Interviewer: The starting design is a helical minibinder of 86 residues: NNDEEEELEKEIKQFIILVSMLIKLAKKNPNSKKVLEKLLQIAESLLEYYEERYETSDGEGSKIIKIMIIILKILIKVLKKLIAAN

Its target is a YetF C-terminal domain-containing protein from Paenibacillus, possibly just one domain of it: MPAQIKYASLPLPLIMNGKVMDKNLEQISQTRFWLKNQIQFRGLKHFKEINLCTLDHKGRMYIVTGE

Backbone model:
Amino acid sequence: MPAQIKYASLPLPLIMNGKVMDKNLEQISQTRFWLKNQIQFRGLKHFKEINLCTLDHKGRMYIVTGE
Amino acid sequence: NNDEEEELEKEIKQFIILVSMLIKLAKKNPNSKKVLEKLLQIAESLLEYYEERYETSDGEGSKIIKIMIIILKILIKVLKKLIAAN
């Protein structure tokens, strides 16, 4: 019996070019409030300073800023 | 069936969007080791996911996942060369 891969935990972009990907947040059952807290914990203040933010299938968050 | 095809189509679209963004950012930041290393981390995470997915896939789905894996391996090789060049 094959193990079920977690389709709901696809590696997903959450922010692209400073814009929040609301459908992807909905897919992981999270809000813009949660996302704001996540970037603030990492020392960032505004979504617009983030070129790419991803959340992978193991819950790892990667952030690429414009610097 | 229709549900599997719709789910795969959605996944292919998400893959294209993300890979396209990785390529765009690498092209905008070819001399930033910091940025390129972050992009490599994301690409390696994608590869990890699709290699796990490939182990449980069958038929037509496994062909598409294998293509995604090949694309990611090429992207990772390019990112590593760019990082080494800096």

How does the binder sit?

Designer: Its first two helices lie against the target's strands and nearby loops. Binder residues Ile17, Leu18, Met21, Leu25, Leu39 and Ile42 cover a largely hydrophobic surface that includes the target's Pro13, Met16, Leu52, Tyr62 and Val64. Further along helix 2, Glu48 and Tyr49 meet the loop around the target's His57. Every structure and outcome here is a computed prediction, untested by experiment.

Interviewer: Does p.Glu11Met, in helix 1, weaken or strengthen the association?

Designer: It is predicted to weaken it greatly. The binder's Glu11 only grazes the target's Leu10, yet with methionine there is no reliable binding pose. So slight a contact doesn't explain the loss.

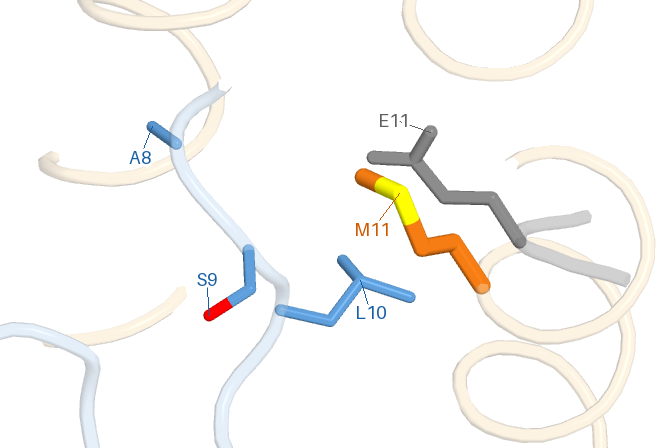
The p.Glu11Met site beside target Ala8, Ser9 and Leu10, with the old side chain gray, the new one orange and target residues blue. Only one of the repeated predictions is pictured each time, with dashes for its possible hydrogen bonds; the description keeps to bonds found in a majority of the models.

Interviewer: Does the helix 2 variant p.Glu48Arg bind less well than the parent, the best design so far?

Designer: Yes, far less well, by prediction. Glu48 rests against the target's His57 and Lys58 and forms salt bridges with its Lys58 and Arg60. Arginine holds no lasting contact, probably because it brings positive charge to an already positive loop.

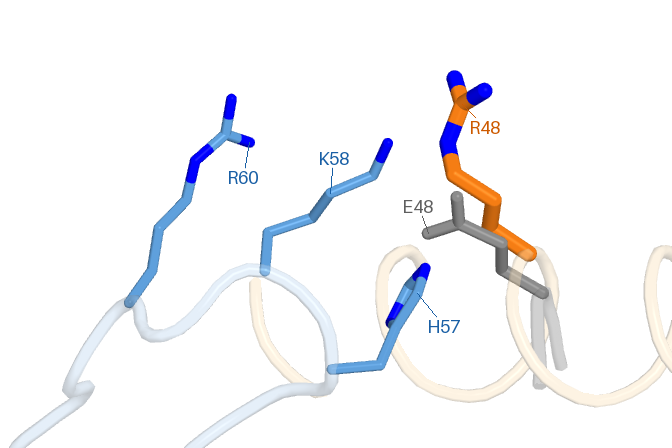
The p.Glu48Arg site with target His57, Lys58 and Arg60.

Interviewer: How would you describe the impact of p.Lys38Tyr with p.Arg53Tyr, both in helix 2?

Designer: Strongly negative, most likely. Lys38 only brushes the target's Ile63 and Val64, whereas Tyr38 lies against its Pro11, Leu52, Thr54 and Tyr62 and hydrogen-bonds to Thr54. Binder position 53 trades the target's Tyr7 for Ala3. The binder has shifted pose, so these contacts belong to a different, poorer arrangement.

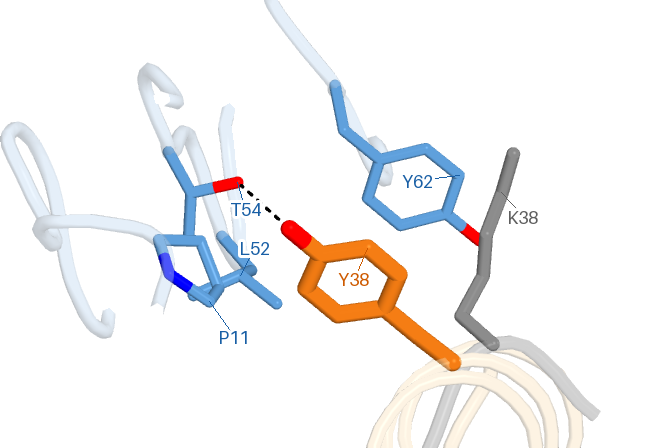
The p.Lys38Tyr site with target Pro11, Leu52, Thr54 and Tyr62, the old binder superimposed on the new pose.

Interviewer: Does p.Ile42Tyr with p.Glu48Arg strengthen or weaken binding?

Designer: The prediction is a severe weakening. In the parent, Ile42 sits mid-helix against the target's Thr54 and Tyr62, and Glu48 makes its salt bridges. The variant has no dependable pose. Arg48 is damaging alone, so this says little about Tyr42.

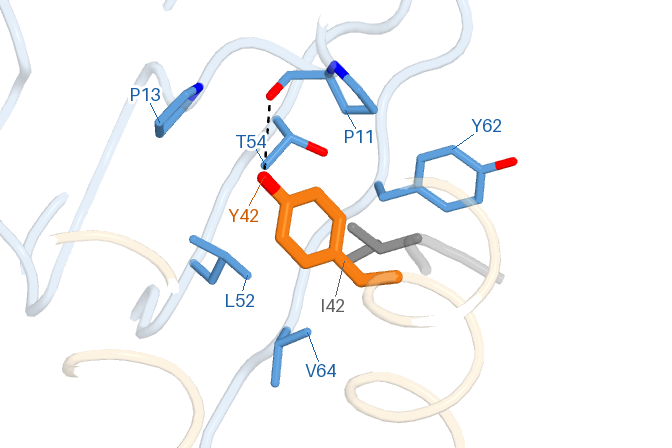
The p.Ile42Tyr site with target residues including Leu52, Thr54 and Tyr62.

Interviewer: Does p.Leu22Arg with p.Tyr49Glu bind less well than the parent?

Designer: Yes, it is expected to bind much less well. Leu22, in helix 1, just reaches the target's Leu52, while Tyr49 spreads over its Leu10, Pro11 and His57. The variant's placement is uncertain. Both mutations put charge beside nonpolar surface, and either could be responsible.

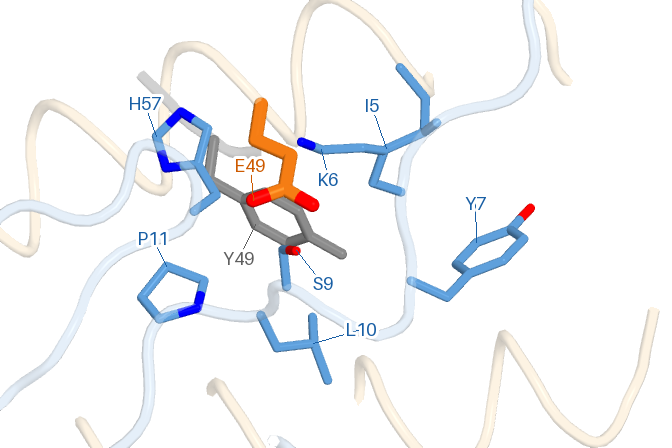
The p.Tyr49Glu site near target Leu10, Pro11 and His57, the variant superimposed on the parent's pose.

Interviewer: What is the impact of p.Ile17Leu with p.Asn29Phe?

Designer: Positive, most likely, and this becomes the parent. Leu17 keeps isoleucine's contact with the target's Met16. In the loop after helix 1, Asn29 hardly meets the target's Glu67, whereas Phe29 settles against its Gly66. Glycine leaves backbone exposed for a ring to cover, which may help, but the two mutations can't be separated.

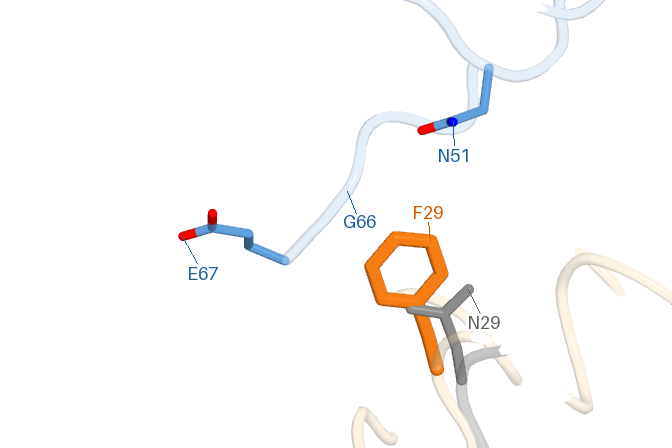
The p.Asn29Phe site with target Asn51, Gly66 and Glu67.

Interviewer: Does p.Glu51Gln weaken or strengthen the association?

Designer: Neither, in the model, so the parent stays. This helix 2 position makes no regular contact with the target as either residue, and its charge seems dispensable.

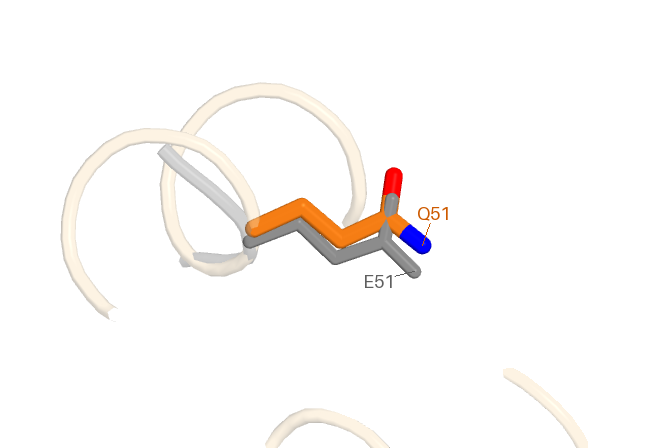
The p.Glu51Gln site, with no target residue near enough to draw.

Interviewer: Does p.Ile42Tyr alone bind less well than this parent?

Designer: Yes, far less well, as modelled. Tyrosine keeps isoleucine's contacts with the target's Thr54 and Tyr62 and adds Pro11. But the binder's Gln14 loses its hydrogen bond to the target's Asn24, and the binder's Tyr49 leaves the target's Ser9. I infer that the ring is too bulky and disturbs how both helices sit.

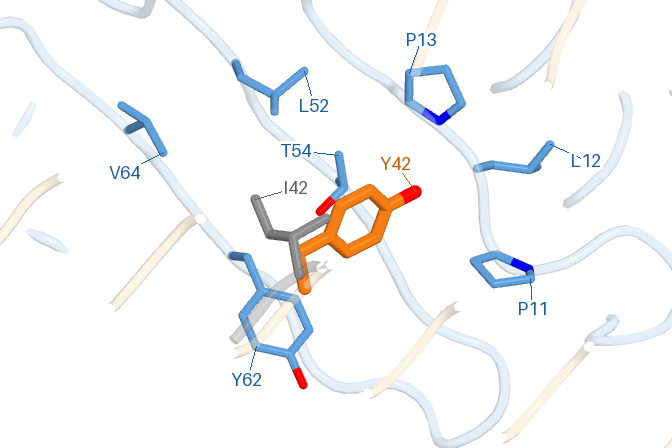
The p.Ile42Tyr site with target residues including Pro11, Thr54 and Tyr62.

Interviewer: How would you describe the impact of p.Lys34Ser, early in helix 2?

Designer: Negligible, most likely, and it isn't kept. Lys34 forms a salt bridge with the target's Glu67 in the starting design, but in this parent it only skims that residue, as does serine. There seems little to lose.

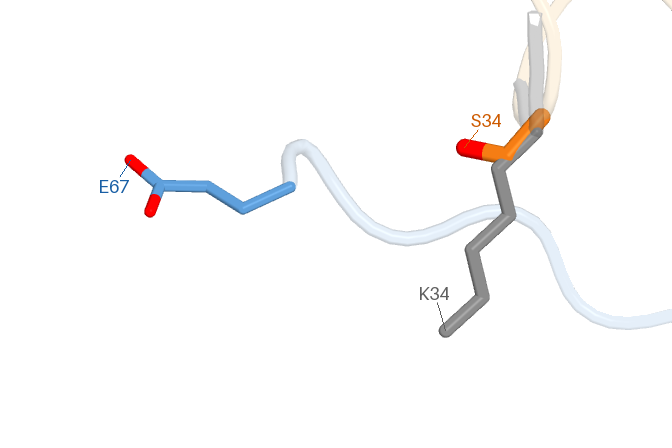
The p.Lys34Ser site with target Glu67.

Interviewer: Does p.Glu11Gln with p.Glu48Thr strengthen or weaken binding?

Designer: It weakens predicted binding. Gln11 touches the target's Leu10, as Glu11 does in this parent. Thr48, short and neutral, loses the salt bridges to the target's Lys58 and Arg60 and scarcely reaches its His57. That is the likelier cause, though Gln11 may contribute.

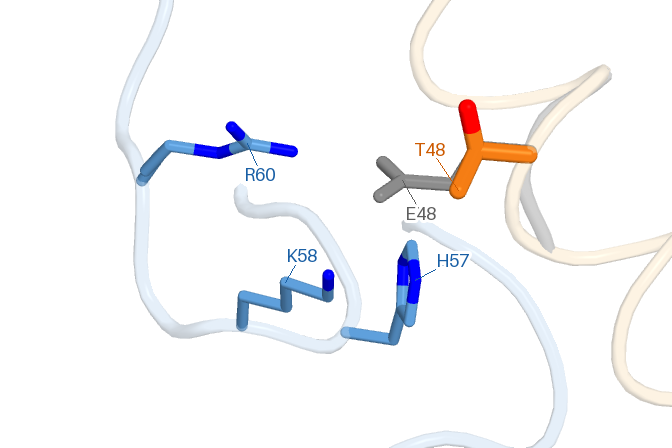
The p.Glu48Thr site with target His57, Lys58 and Arg60.

Interviewer: Does p.Leu25Lys with p.Phe29Gln bind less well than the parent?

Designer: Yes, predicted binding is far poorer. Leu25, late in helix 1, nestles among the target's Asn51, Leu52 and Val64, and Phe29 covers its Gly66. With both made polar, no convincing pose emerges. Burying a lysine there would be costly, and the starting design manages with a polar residue at 29, so I suspect Lys25 more.

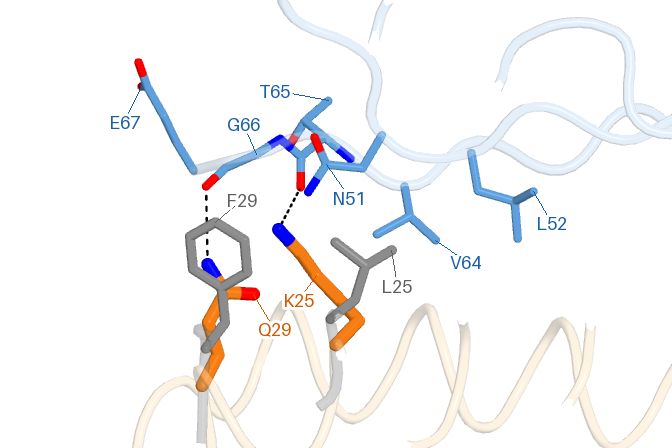
The p.Leu25Lys and p.Phe29Gln sites with target residues including Asn51, Leu52, Val64 and Gly66.

Interviewer: What is the impact of p.Leu39Phe with p.Leu46Ala, both in helix 2?

Designer: Very negative, most likely. Leu39 touches the target's Val64, but phenylalanine finds no stable partner. Ala46 still reaches the target's Pro11, with much less side chain than leucine. The binder's Leu18 and Ile42 now meet that proline, its Tyr49 leaves it, and its Gln14 loses its hydrogen bond. Enlarging one residue while shrinking another may upset the fit.

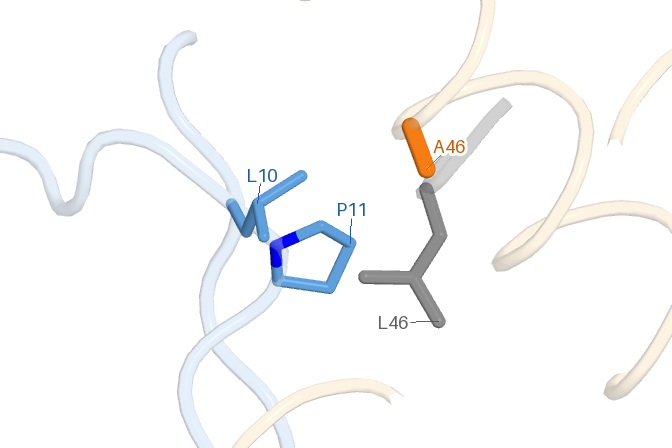
The p.Leu46Ala site with target Leu10 and Pro11.

Interviewer: Does p.Glu48Leu with p.Tyr49Lys weaken or strengthen the association?

Designer: It weakens it sharply in the prediction. Leu48 gives up both salt bridges and has no consistent contact. Lys49 still lies along the target's Ser9, Leu10, Pro11 and His57, but lacks tyrosine's hydrogen bond to the Ser9 backbone. The binder's Glu52 also loses its salt bridge to the target's Lys58. Removing an acid and adding a base probably suits this positive loop poorly.

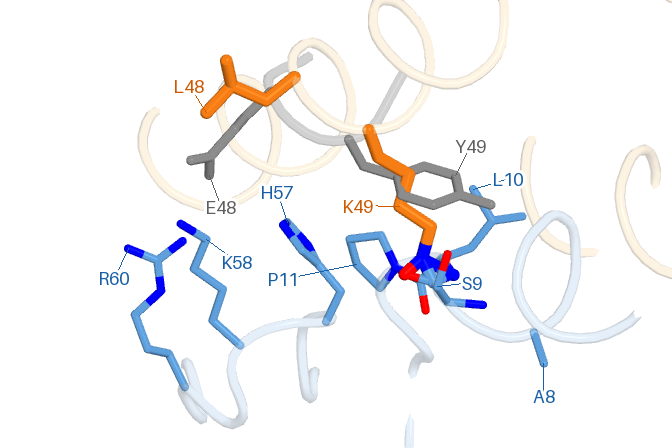
The p.Glu48Leu and p.Tyr49Lys sites with target residues including Ser9, Pro11, His57, Lys58 and Arg60.

Interviewer: Does p.Gln41Ile with p.Ile42Val bind less well than the parent?

Designer: Yes, less well, by prediction. Both helix 2 positions still touch the target's Tyr62, but valine, one carbon smaller than isoleucine, no longer reaches its Thr54. The binder's Leu25 also slips off the target's Val64. Looser packing is plausible, though Ile41 could share the blame.

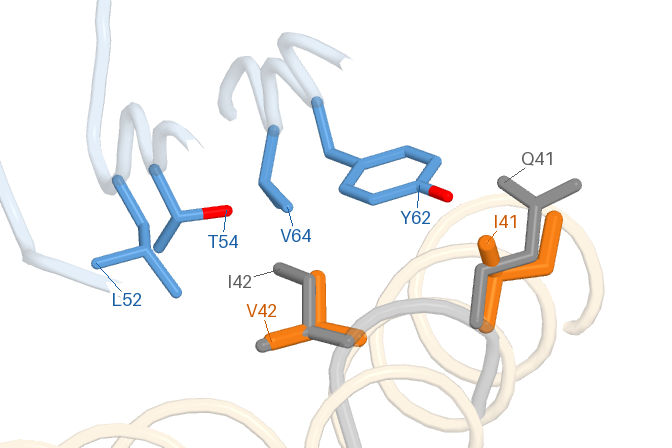
The p.Gln41Ile and p.Ile42Val sites with target Leu52, Thr54, Tyr62 and Val64.

Interviewer: How would you describe the impact of p.Lys10Phe, in helix 1?

Designer: Positive, most likely, and it joins the parent. The binder's Lys10 has no lasting contact, whereas phenylalanine lies against the target's Leu10, Leu12 and Gln27. The binder's Gln14 also gains the target's Leu12, and its Leu18 exchanges the target's Leu52 for Pro13. The ring appears to extend the interface over nonpolar surface that lysine leaves unused.

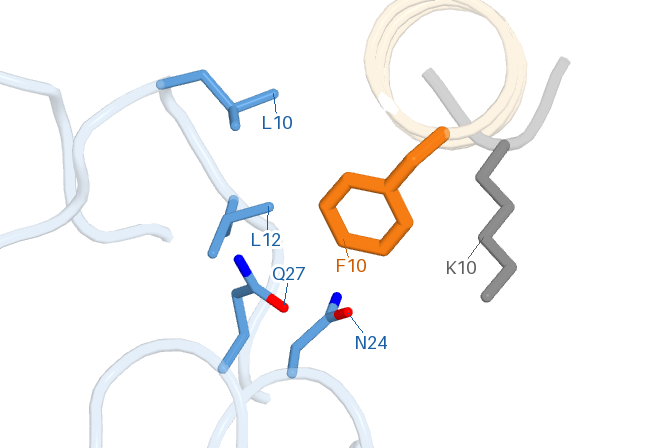
The p.Lys10Phe site with target Leu10, Leu12, Asn24 and Gln27.

Interviewer: Does p.Gln14Asn with p.Leu18Ile, also in helix 1, strengthen or weaken binding?

Designer: Neither, as computed, so the parent stands. The shorter Asn14 keeps the hydrogen bond to the target's Asn24 and its contact with Leu12, swapping Leu10 for Pro13. Ile18 keeps the target's Pro13 and trades Pro11 for Leu12 and Thr54. Meanwhile the binder's Ile42 and Ser45 lose their packing against the target's Thr54 and Asp56, respectively. Gains and losses seem to cancel.

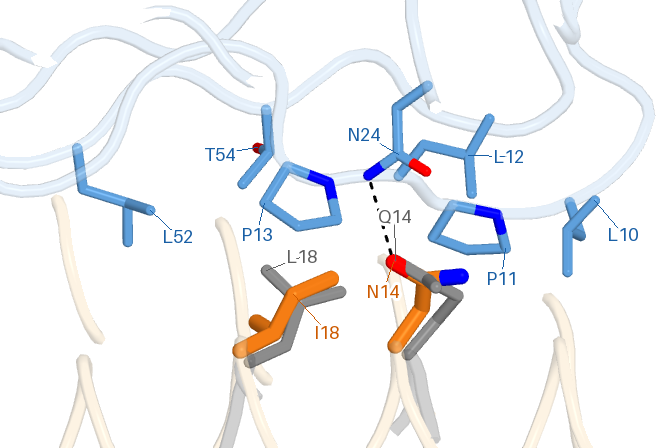
The p.Gln14Asn and p.Leu18Ile sites with target residues including Leu12, Pro13, Asn24 and Thr54.

Interviewer: Does p.Leu18Ile with p.Glu60Lys bind less well than the parent?

Designer: No, it is predicted to bind about as well, and isn't adopted. Binder position 60, in helix 3, has no regular contact with either charge. Ile18 keeps the target's Pro11 and Pro13 and adds Leu12 and Thr54, but the binder's Ile42 again loses Thr54. That looks like a handover between neighbours.

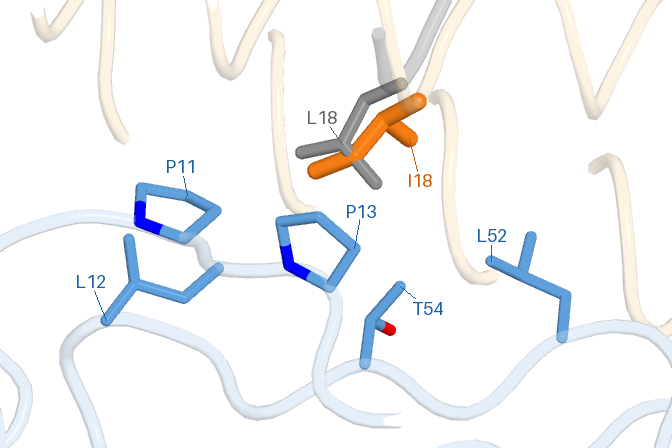
The p.Leu18Ile site with target Pro11, Leu12, Pro13, Leu52 and Thr54.

Interviewer: Which design comes out best overall?

Designer: The one carrying p.Lys10Phe, p.Ile17Leu and p.Asn29Phe, with a confidently modelled interface and far better predicted binding than the start: NNDEEEELEFEIKQFILLVSMLIKLAKKFPNSKKVLEKLLQIAESLLEYYEERYETSDGEGSKIIKIMIIILKILIKVLKKLIAAN

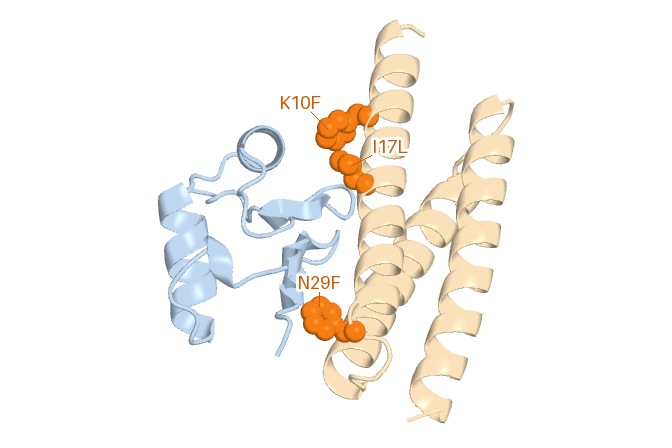
The final complex, with the target pale blue, the binder pale orange and the side chains that differ from the start as orange spheres.

Interviewer: What does this target want from a binder?

Designer: The predictions favor a hydrophobic centre of moderately sized side chains: binder Leu17, Leu18, Met21, Leu25, Leu39, Ile42 and Leu46, over the target's strands and Pro11. Isoleucine also appears to serve at 18. They favor aromatics at the edges: Phe10 on the target's Leu10 and Leu12, Tyr49 across its Pro11 and His57, and possibly Phe29 on its Gly66.

Among polar residues, the favored designs have Glu48 facing the target's Lys58 and Arg60, an amide at 14 for its Asn24, and Ser45 for its Asp56. Charge at binder positions 34, 51 and 60 seems to matter little.

The predictions argue against arginine at 48, tyrosine at 42 and, for unclear reasons, methionine at 11. Less certainly, since these mutations come in pairs, they discourage neutral residues at 48, charges at 22, 25 or 49, extra bulk at 38 or 39, and smaller residues at 42 or 46. New contacts seem to help most when they extend the interface and leave its centre properly seated.